User: The target is a DUF7673 family protein from Comamonas.

Target sequence: MPTDHPRLIDAELLAQLREAMKPMSPEEVARGKAALQRLFEFAQGFSGQPQKVACFLLSLYDSSRFTFDMTDLRALDKPVIQDCIAVLYMNSVRHNNVEKDIDGGEEALELLAARWNLGVQCEL

Starting binder: GKKEKKKNKRQRLIKKHKKLRSNEELLEEFIEFIEEAIEEGGEDSEELRKQLIVLKVMLYFVKIELVKVEKKMKQ

Predicted complex (target, then binder):
């Protein structure tokens, strides 16, 4: 027997979401872009955490080519997690692709993908 | 045949369910992380509260998908 889930949680949260989704101030945008740039520079490093951040960024850029396992965020240091959350917020509000907010744009992200050999998920 | 095809579909549902449960747990952890940062009176509480709402909405959609998947798994 399936149980209905509470509609009241949905309504209150949706009202809060409408307020949170209002256009970001220039200061908020600057902080979000700074967080994004820090993650992009971090993704240039070595080993597991930089690779996970690269997957995170690339999945926001082109989800059809790049998958990201959210549970990998547990492996990241807290400041990196905070930057990821800030970028998710900005991405949700602005509805633009991350390549518009990174120095070097789409070309920079394609180079990142090549660096980590990502995006060959449908390779047969 | 038909029996193997139905078994494979159910196995995909079980895998999807496990992934949704993992995402649910992660989002609950991140929500607690941001709530603790807000309570500490850190940097920009207003921006942290907006980030918190986005995480809560993500969790809500994960919970909705869990209900759908669980319903299909009982069929």
């Amino acid at each position: 027997m399936p149980t209905d889930h509470p509609r009241l949680i949905d309504a209150e949260l949706l009202a809060q979401l409408r307020e949170a989704m209002k256009p970001m101030s220039p200061e908020e945008v600057a902080r979000g872009k700074a967080a994004l740039q820090r993650l992009f520079e971090f993704a240039q490093g070595f080993s597991g955490q930089p690779q996970k951040v690269a997957c995170f960024l690339l999945s926001l850029y082109d989800s059809s080519r790049f998958t990201f396992d959210m549970t990998d965020l547990r492996a990241l240091d807290k400041p990196v997690i905070q930057d990821c959350i800030a970028v998710l917020y900005m991405n949700s509000v602005r509805h633009n692709n991350v390549e518009k907010d990174i120095d070097g744009g789409e070309e920079a992200l394609e180079l990142l993908a090549a660096r980590w050999n990502l995006g060959v998920q449908c390779e047969l | 045949g038909k029996k193997e095809k139905k078994k494979n579909k159910r196995q995909r549902l079980i895998k999807k369910h496990k992934k949704l449960r993992s995402n649910e747990e992660l989002l609950e952890e991140f929500i607690e992380f941001i709530e603790e940062a807000i309570e500490e009176g850190g940097e920009d509480s207003e921006e942290l509260r907006k980030q918190l709402i986005v995480l809560k909405v993500m969790l809500y959609f994960v919970k909705i998908e869990l209900v759908k998947v669980e319903k299909k798994m009982k069929q």

All structures and binding outcomes here come from computational predictions, not measurements.

The first substitution is Lys50Pro, in the binder's second helix. Lys50 lies against target Ala20 and Tyr89 and forms a salt bridge with Glu28. Is the mutant a weaker or stronger partner?

Advisor: Weaker, the prediction suggests, and no reliable bound arrangement emerges. Proline removes the positive charge and probably distorts the helix. The starting design remains our template.

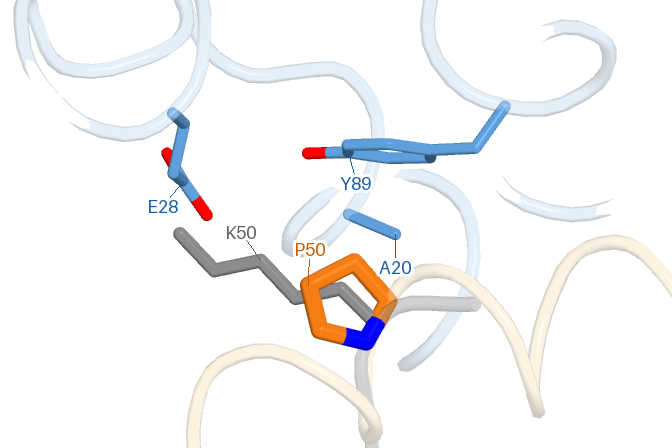
Lys50Pro near target Ala20, Glu28 and Tyr89, with the old side chain gray, the new one orange and target residues blue. Only one of the repeated predictions is pictured each time, with dashes for its possible hydrogen bonds; the text counts only contacts that most of the models share.

User: Binder Gln51, next along, hydrogen-bonds to target Gln82 and contacts Ile85, Ala86 and Tyr89. Does Gln51Met lose affinity?

Advisor: Yes, predicted affinity is lost. Methionine keeps the packing but not the hydrogen bond, so the polar amide may matter. Elsewhere, binder Leu26 picks up target Thr71, while binder Asp44 loses its salt bridge to Arg31.

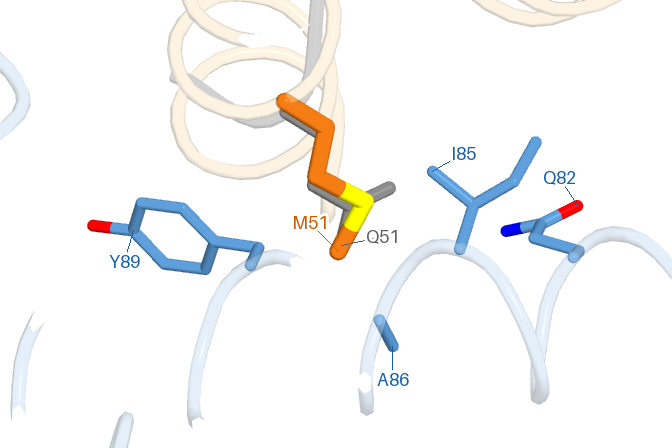
Gln51Met with target Gln82, Ile85, Ala86 and Tyr89.

User: In the binder's first helix, Phe30 rests on target Leu73, Ile81 and Ile85. Before I order Phe30Gly, does it hurt binding?

Advisor: Yes, modelled binding suffers badly, leaving no dependable complex. Glycine likely leaves that hydrophobic patch uncovered and loosens the helix.

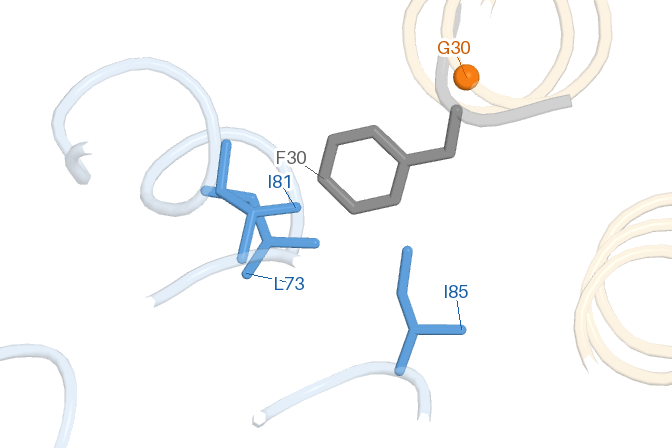
Phe30Gly with target Leu73, Ile81 and Ile85.

User: Back to binder Gln51, beside target Gln82, Ile85, Ala86 and Tyr89. Is Gln51Leu weaker or stronger?

Advisor: Much weaker, by prediction, with no convincing placement. Like methionine, leucine lacks the amide, and its branched shape may fit less easily.

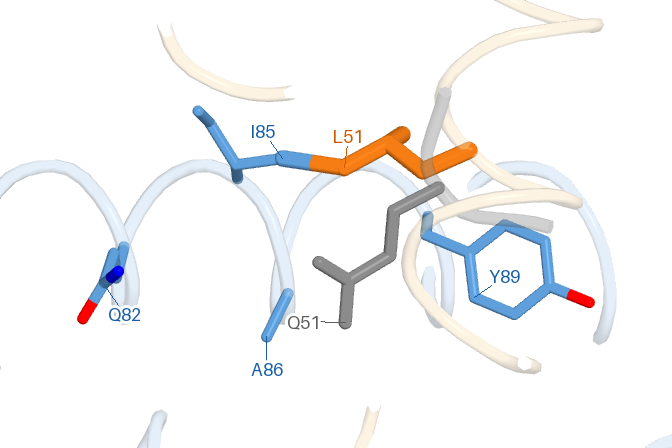
Gln51Leu with target Gln82, Ile85, Ala86 and Tyr89.

User: Binder Val67, late in the second helix, has no consistent target contact. Does Val67Ser cost affinity?

Advisor: No, computed affinity is preserved. Serine makes no lasting contact either, which probably explains the tolerance, although binder Met58 leaves target Met70. The template keeps valine.

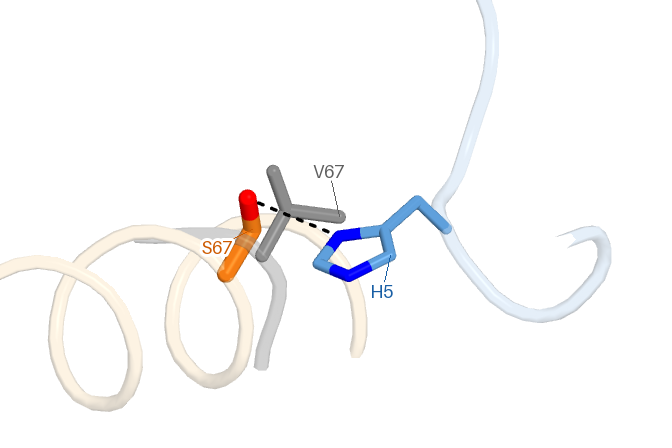
Val67Ser with target His5.

User: Binder Phe33, in the first helix, lies along target Lys78 and Gln82. Would Phe33Ser hurt binding?

Advisor: Yes, binding is expected to suffer. Serine only grazes those residues. Binder Gln51 also loses its hydrogen bond, and binder Lys56 and Met58 leave target Leu13 and Met70, respectively. The large ring may help seat the whole binder.

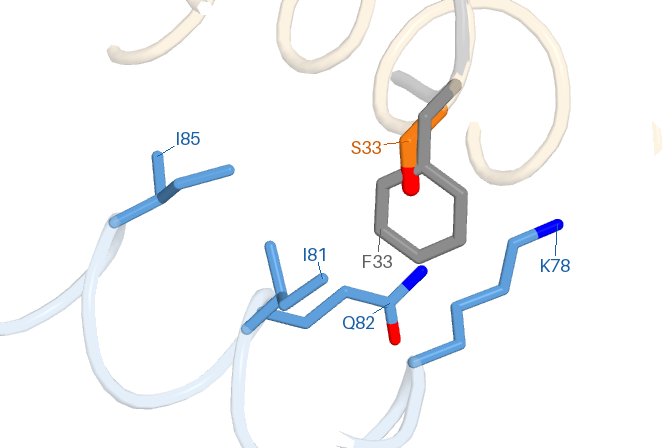
Phe33Ser with target Lys78, Ile81, Gln82 and Ile85.

User: In the same helix, binder Glu25 and Glu29 form salt bridges with target Arg74, while Leu26 contacts Met70 and Arg74. Is a mutant combining Glu25Gln, Leu26Phe and Glu29Arg weaker or stronger?

Advisor: Far weaker, it appears, and the predicted docking is unreliable. Removing the acids and placing a positive charge near Arg74 is a plausible cause, as is crowding by phenylalanine, but their effects cannot be separated.

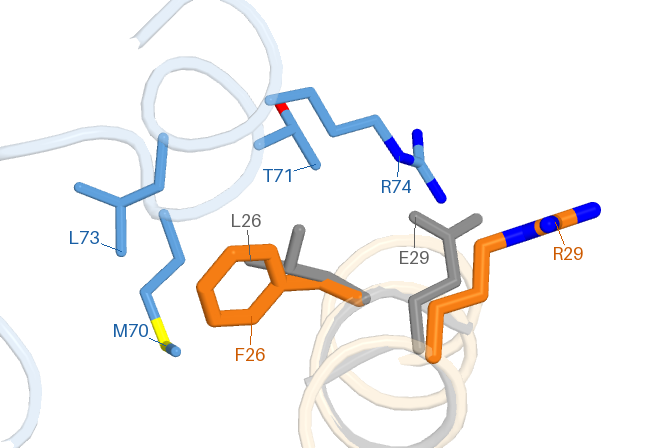
Leu26Phe and Glu29Arg laid onto the earlier design's pose, with target Met70, Thr71, Leu73 and Arg74.

User: Binder Asp44, in the loop between the helices, forms a salt bridge with target Arg31. Does Asp44Asn lose affinity?

Advisor: No, it gains predicted affinity and becomes the template. Asparagine rests against Arg31 without the salt bridge, while binder Leu26 adds target Thr71 and binder Phe33 adds Ile81. Shedding negative charge near target Glu28 might help, though that is an inference.

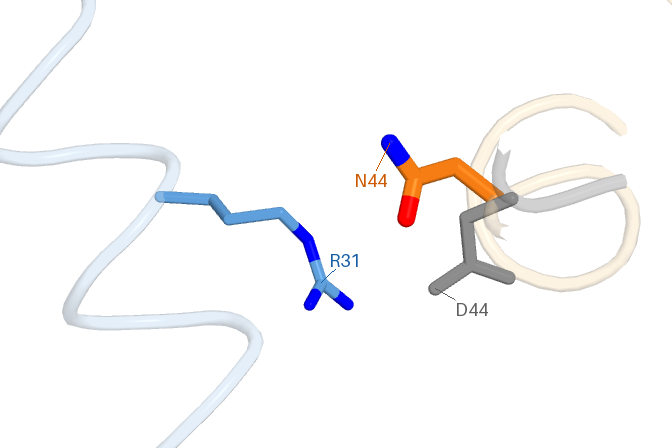
Asp44Asn with target Arg31.

User: In this template, Tyr60 of the second helix touches target loop residues Leu8 and Ile9. Before Tyr60Trp goes on the order sheet, does it hurt binding?

Advisor: No, it is essentially neutral in the model. Tryptophan keeps those contacts and hydrogen-bonds to the Leu8 backbone. Either ring seems to serve, and the template retains tyrosine.

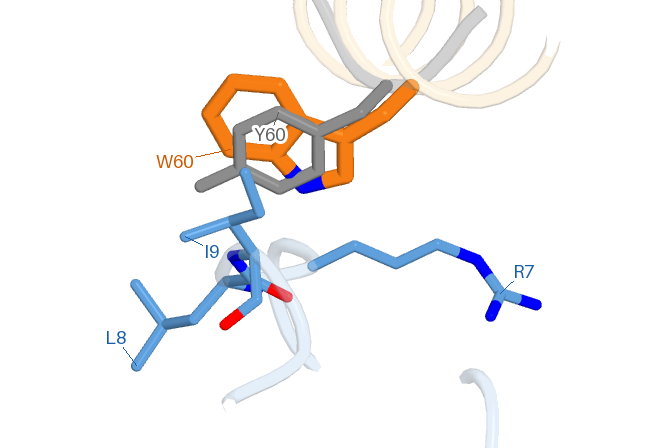
Tyr60Trp with target Arg7, Leu8 and Ile9.

User: Binder Gln51 still hydrogen-bonds to target Gln82 and contacts Ile85, Ala86 and Tyr89. With Asn44 present, is Gln51Leu weaker or stronger?

Advisor: Again predicted to be much weaker, with no trustworthy complex. The loop change does not rescue leucine, suggesting a mismatch at position 51 itself.

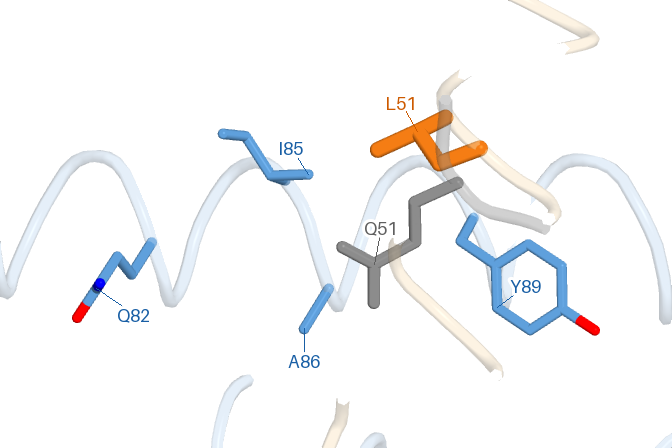
Gln51Leu with target Gln82, Ile85, Ala86 and Tyr89.

User: Binder Glu47, early in the second helix, pairs with target Arg31 but also sits near the like-charged Glu28. Does Glu47Asp lose affinity?

Advisor: No, computed affinity rises, and this mutant becomes the template. Aspartate keeps the salt bridge and remains near Glu28, while binder Phe33 loses target Ile81. The shorter acid may fit better, but the contacts do not explain the gain.

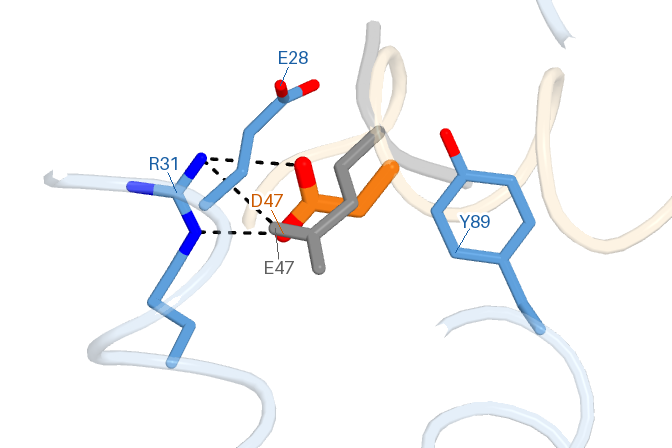
Glu47Asp with target Glu28, Arg31 and Tyr89.

User: Binder Ile34, in the first helix, touches target Ile85, Asn44 touches Arg31, and Asp47 pairs with Arg31 near Glu28. Do Ile34Ala, Asn44His and Asp47Ala together hurt binding?

Advisor: Yes, predicted binding suffers severely, and the binder's position becomes uncertain. Lost hydrophobic bulk, the missing acid or the larger loop residue could each contribute.

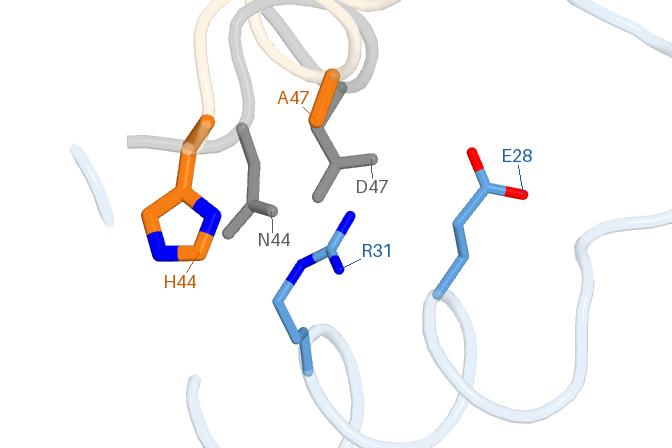
Asp47Ala and Asn44His with target Glu28 and Arg31.

User: Binder Leu27, in the first helix, sits against target Met70. Is Leu27Val weaker or stronger?

Advisor: Weaker, according to the model. Valine holds no stable target contact. It is still hydrophobic, but probably too short to reach Met70.

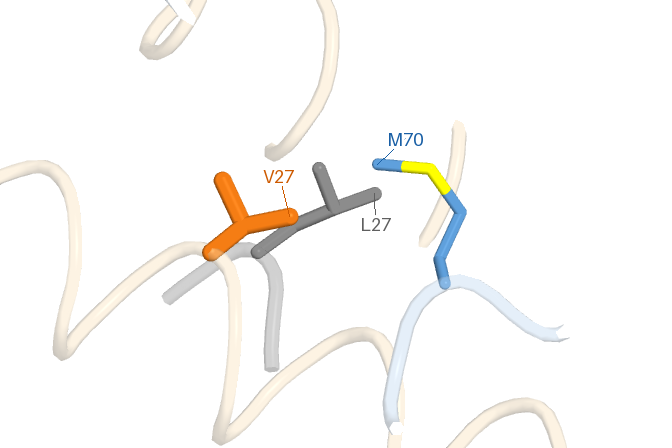
Leu27Val with target Met70.

User: In the current template, Leu26 contacts target Met70 and Arg74, Ile34 contacts Ile85, and Tyr60 now lacks a regular partner. Does combining Leu26Val, Ile34Tyr and Tyr60Trp lose affinity?

Advisor: No, it is predicted to gain affinity, and all three substitutions enter the template. Val26 touches target Thr71 and Arg74, Tyr34 spans Gln82 and Ile85, and Trp60 reaches Ile9. Broader aromatic coverage may help, but no single substitution can take the credit, and Tyr60Trp alone was neutral on an earlier template.

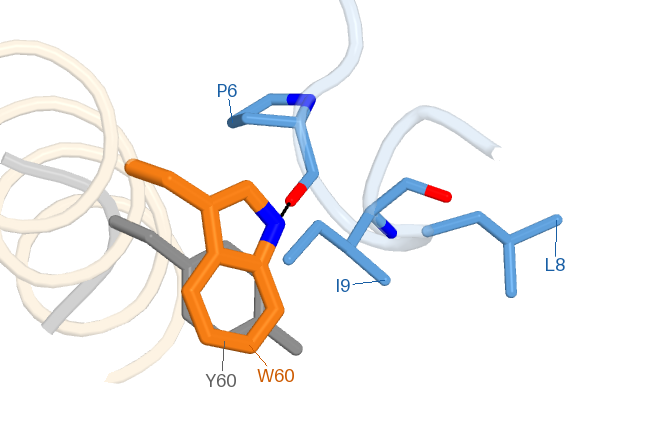
Tyr60Trp with target Pro6, Leu8 and Ile9.

User: Binder Leu55, in the second helix, leans on target Ile85. Before I order Leu55Glu, does it hurt binding?

Advisor: Yes, expected binding drops sharply, with no credible bound structure. Pressing a charged carboxylate against isoleucine likely costs it surrounding water without supplying a polar partner.

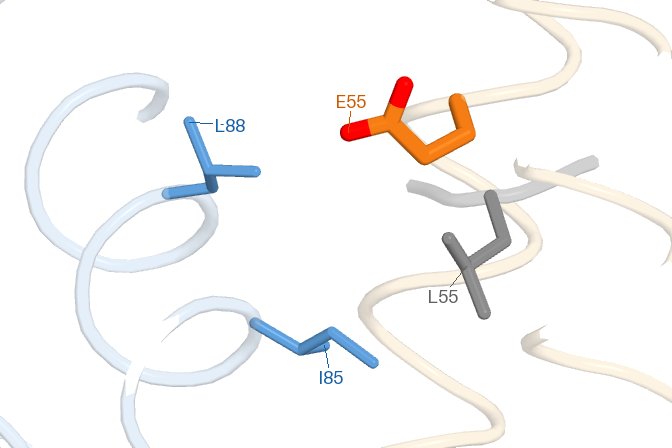
Leu55Glu with target Ile85 and Leu88.

User: On that same binder helix, Val57 contacts target Leu13 and Leu17. Is Val57Tyr weaker or stronger?

Advisor: Apparently neither, going by the prediction. Tyrosine keeps Leu17 and trades Leu13 for Ile9, so the hydrophobic contacts may roughly balance. Valine stays in the template.

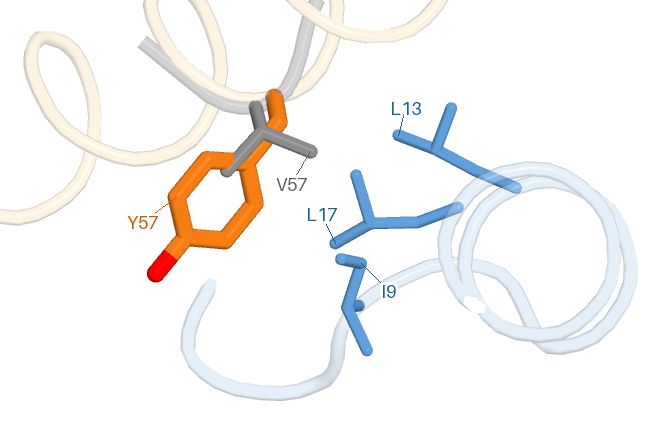
Val57Tyr with target Ile9, Leu13 and Leu17.

User: Binder Lys19, in the first helix, just brushes target Asp69. Does Lys19Arg lose affinity?

Advisor: No, modelled affinity holds steady. Arginine keeps the charge and only skims target Phe68 and Asp69, suggesting a peripheral position. The template is unchanged.

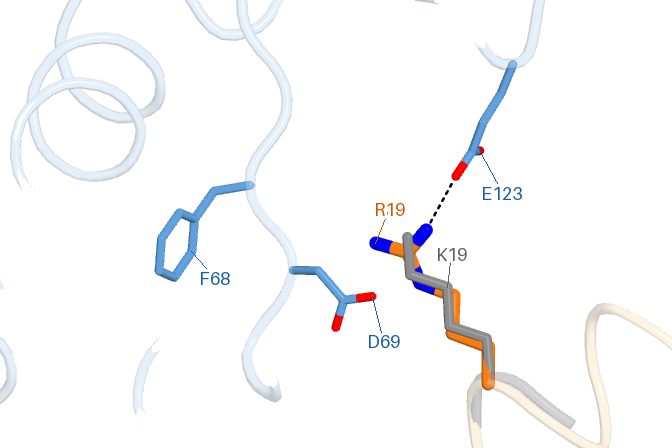
Lys19Arg with target Phe68, Asp69 and Glu123.

User: Binder Ile64, in the second helix, touches target Pro6. Would Ile64Leu hurt binding?

Advisor: No, it is predicted to be essentially neutral. Leucine makes no persistent contact, so touching this loop proline probably adds little. The template keeps isoleucine.

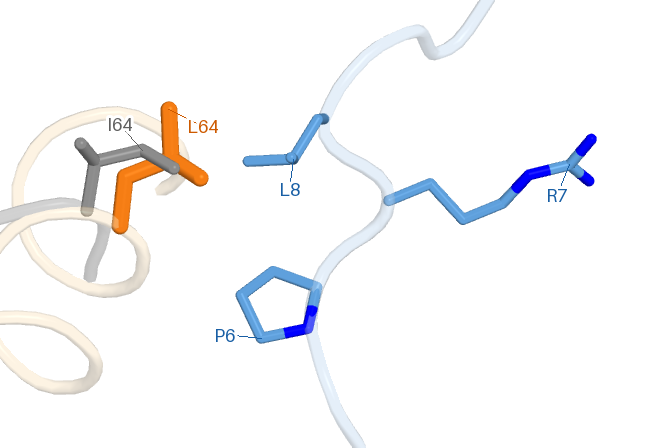
Ile64Leu with target Pro6, Arg7 and Leu8.

User: Binder Glu25 now only grazes target Arg74. Gln51 contacts Ile85, Ala86 and Tyr89, and Lys63, in the second helix, has no stable partner. Are Glu25Tyr, Gln51Asn and Lys63Ile together weaker or stronger?

Advisor: Much weaker, the prediction indicates, with no well-defined complex. Shortening Gln51 is a reasonable suspect, given its other substitutions, but this mutant does not isolate it. The template's Gln51 no longer hydrogen-bonds to Gln82, so length and shape may matter as well as polarity.

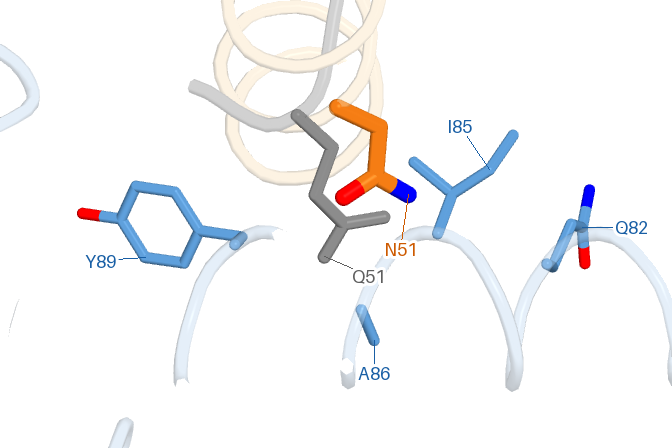
Gln51Asn with target Gln82, Ile85, Ala86 and Tyr89.

User: Which design is best overall, and what does this target want from a binder?

Advisor: The best carries Leu26Val, Ile34Tyr, Asp44Asn, Glu47Asp and Tyr60Trp. It is predicted to bind far better than the starting design, with a confidently modelled interface.

Final binder: GKKEKKKNKRQRLIKKHKKLRSNEEVLEEFIEFYEEAIEEGGENSEDLRKQLIVLKVMLWFVKIELVKVEKKMKQ

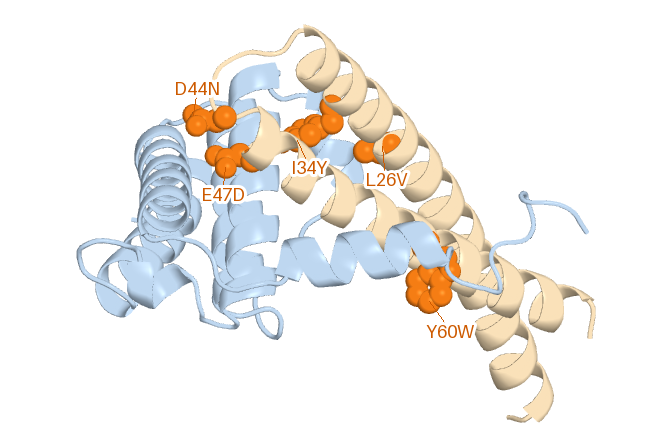
The final complex, with the target pale blue, the binder pale orange and side chains differing from the start as orange spheres.

The predictions favor large nonpolar side chains on the central patch: binder Phe30 on target Leu73 and Ile81, Phe33 along Lys78 and Gln82, Leu55 on Ile85, and Leu27 reaching Met70. Binder Ile53, never varied, and Val57 cover target Leu13 and Leu17. Val26, Tyr34 and Trp60 are favored as a set.

Among polar binder residues, they favor Gln51 against target Ile85, Ala86 and Tyr89, Lys50 opposite Glu28, and neutral Asn44 with the short acid Asp47 at Arg31. Binder Glu29 keeps its salt bridge to target Arg74, though it was never changed alone. Binder positions 19, 57, 64 and 67 tolerate the substitutions tried.

They disfavor shrinking binder residues 27, 30 or 33, putting proline at 50, replacing Gln51 with methionine or leucine, and placing an acid at 55 against the target's hydrophobic surface.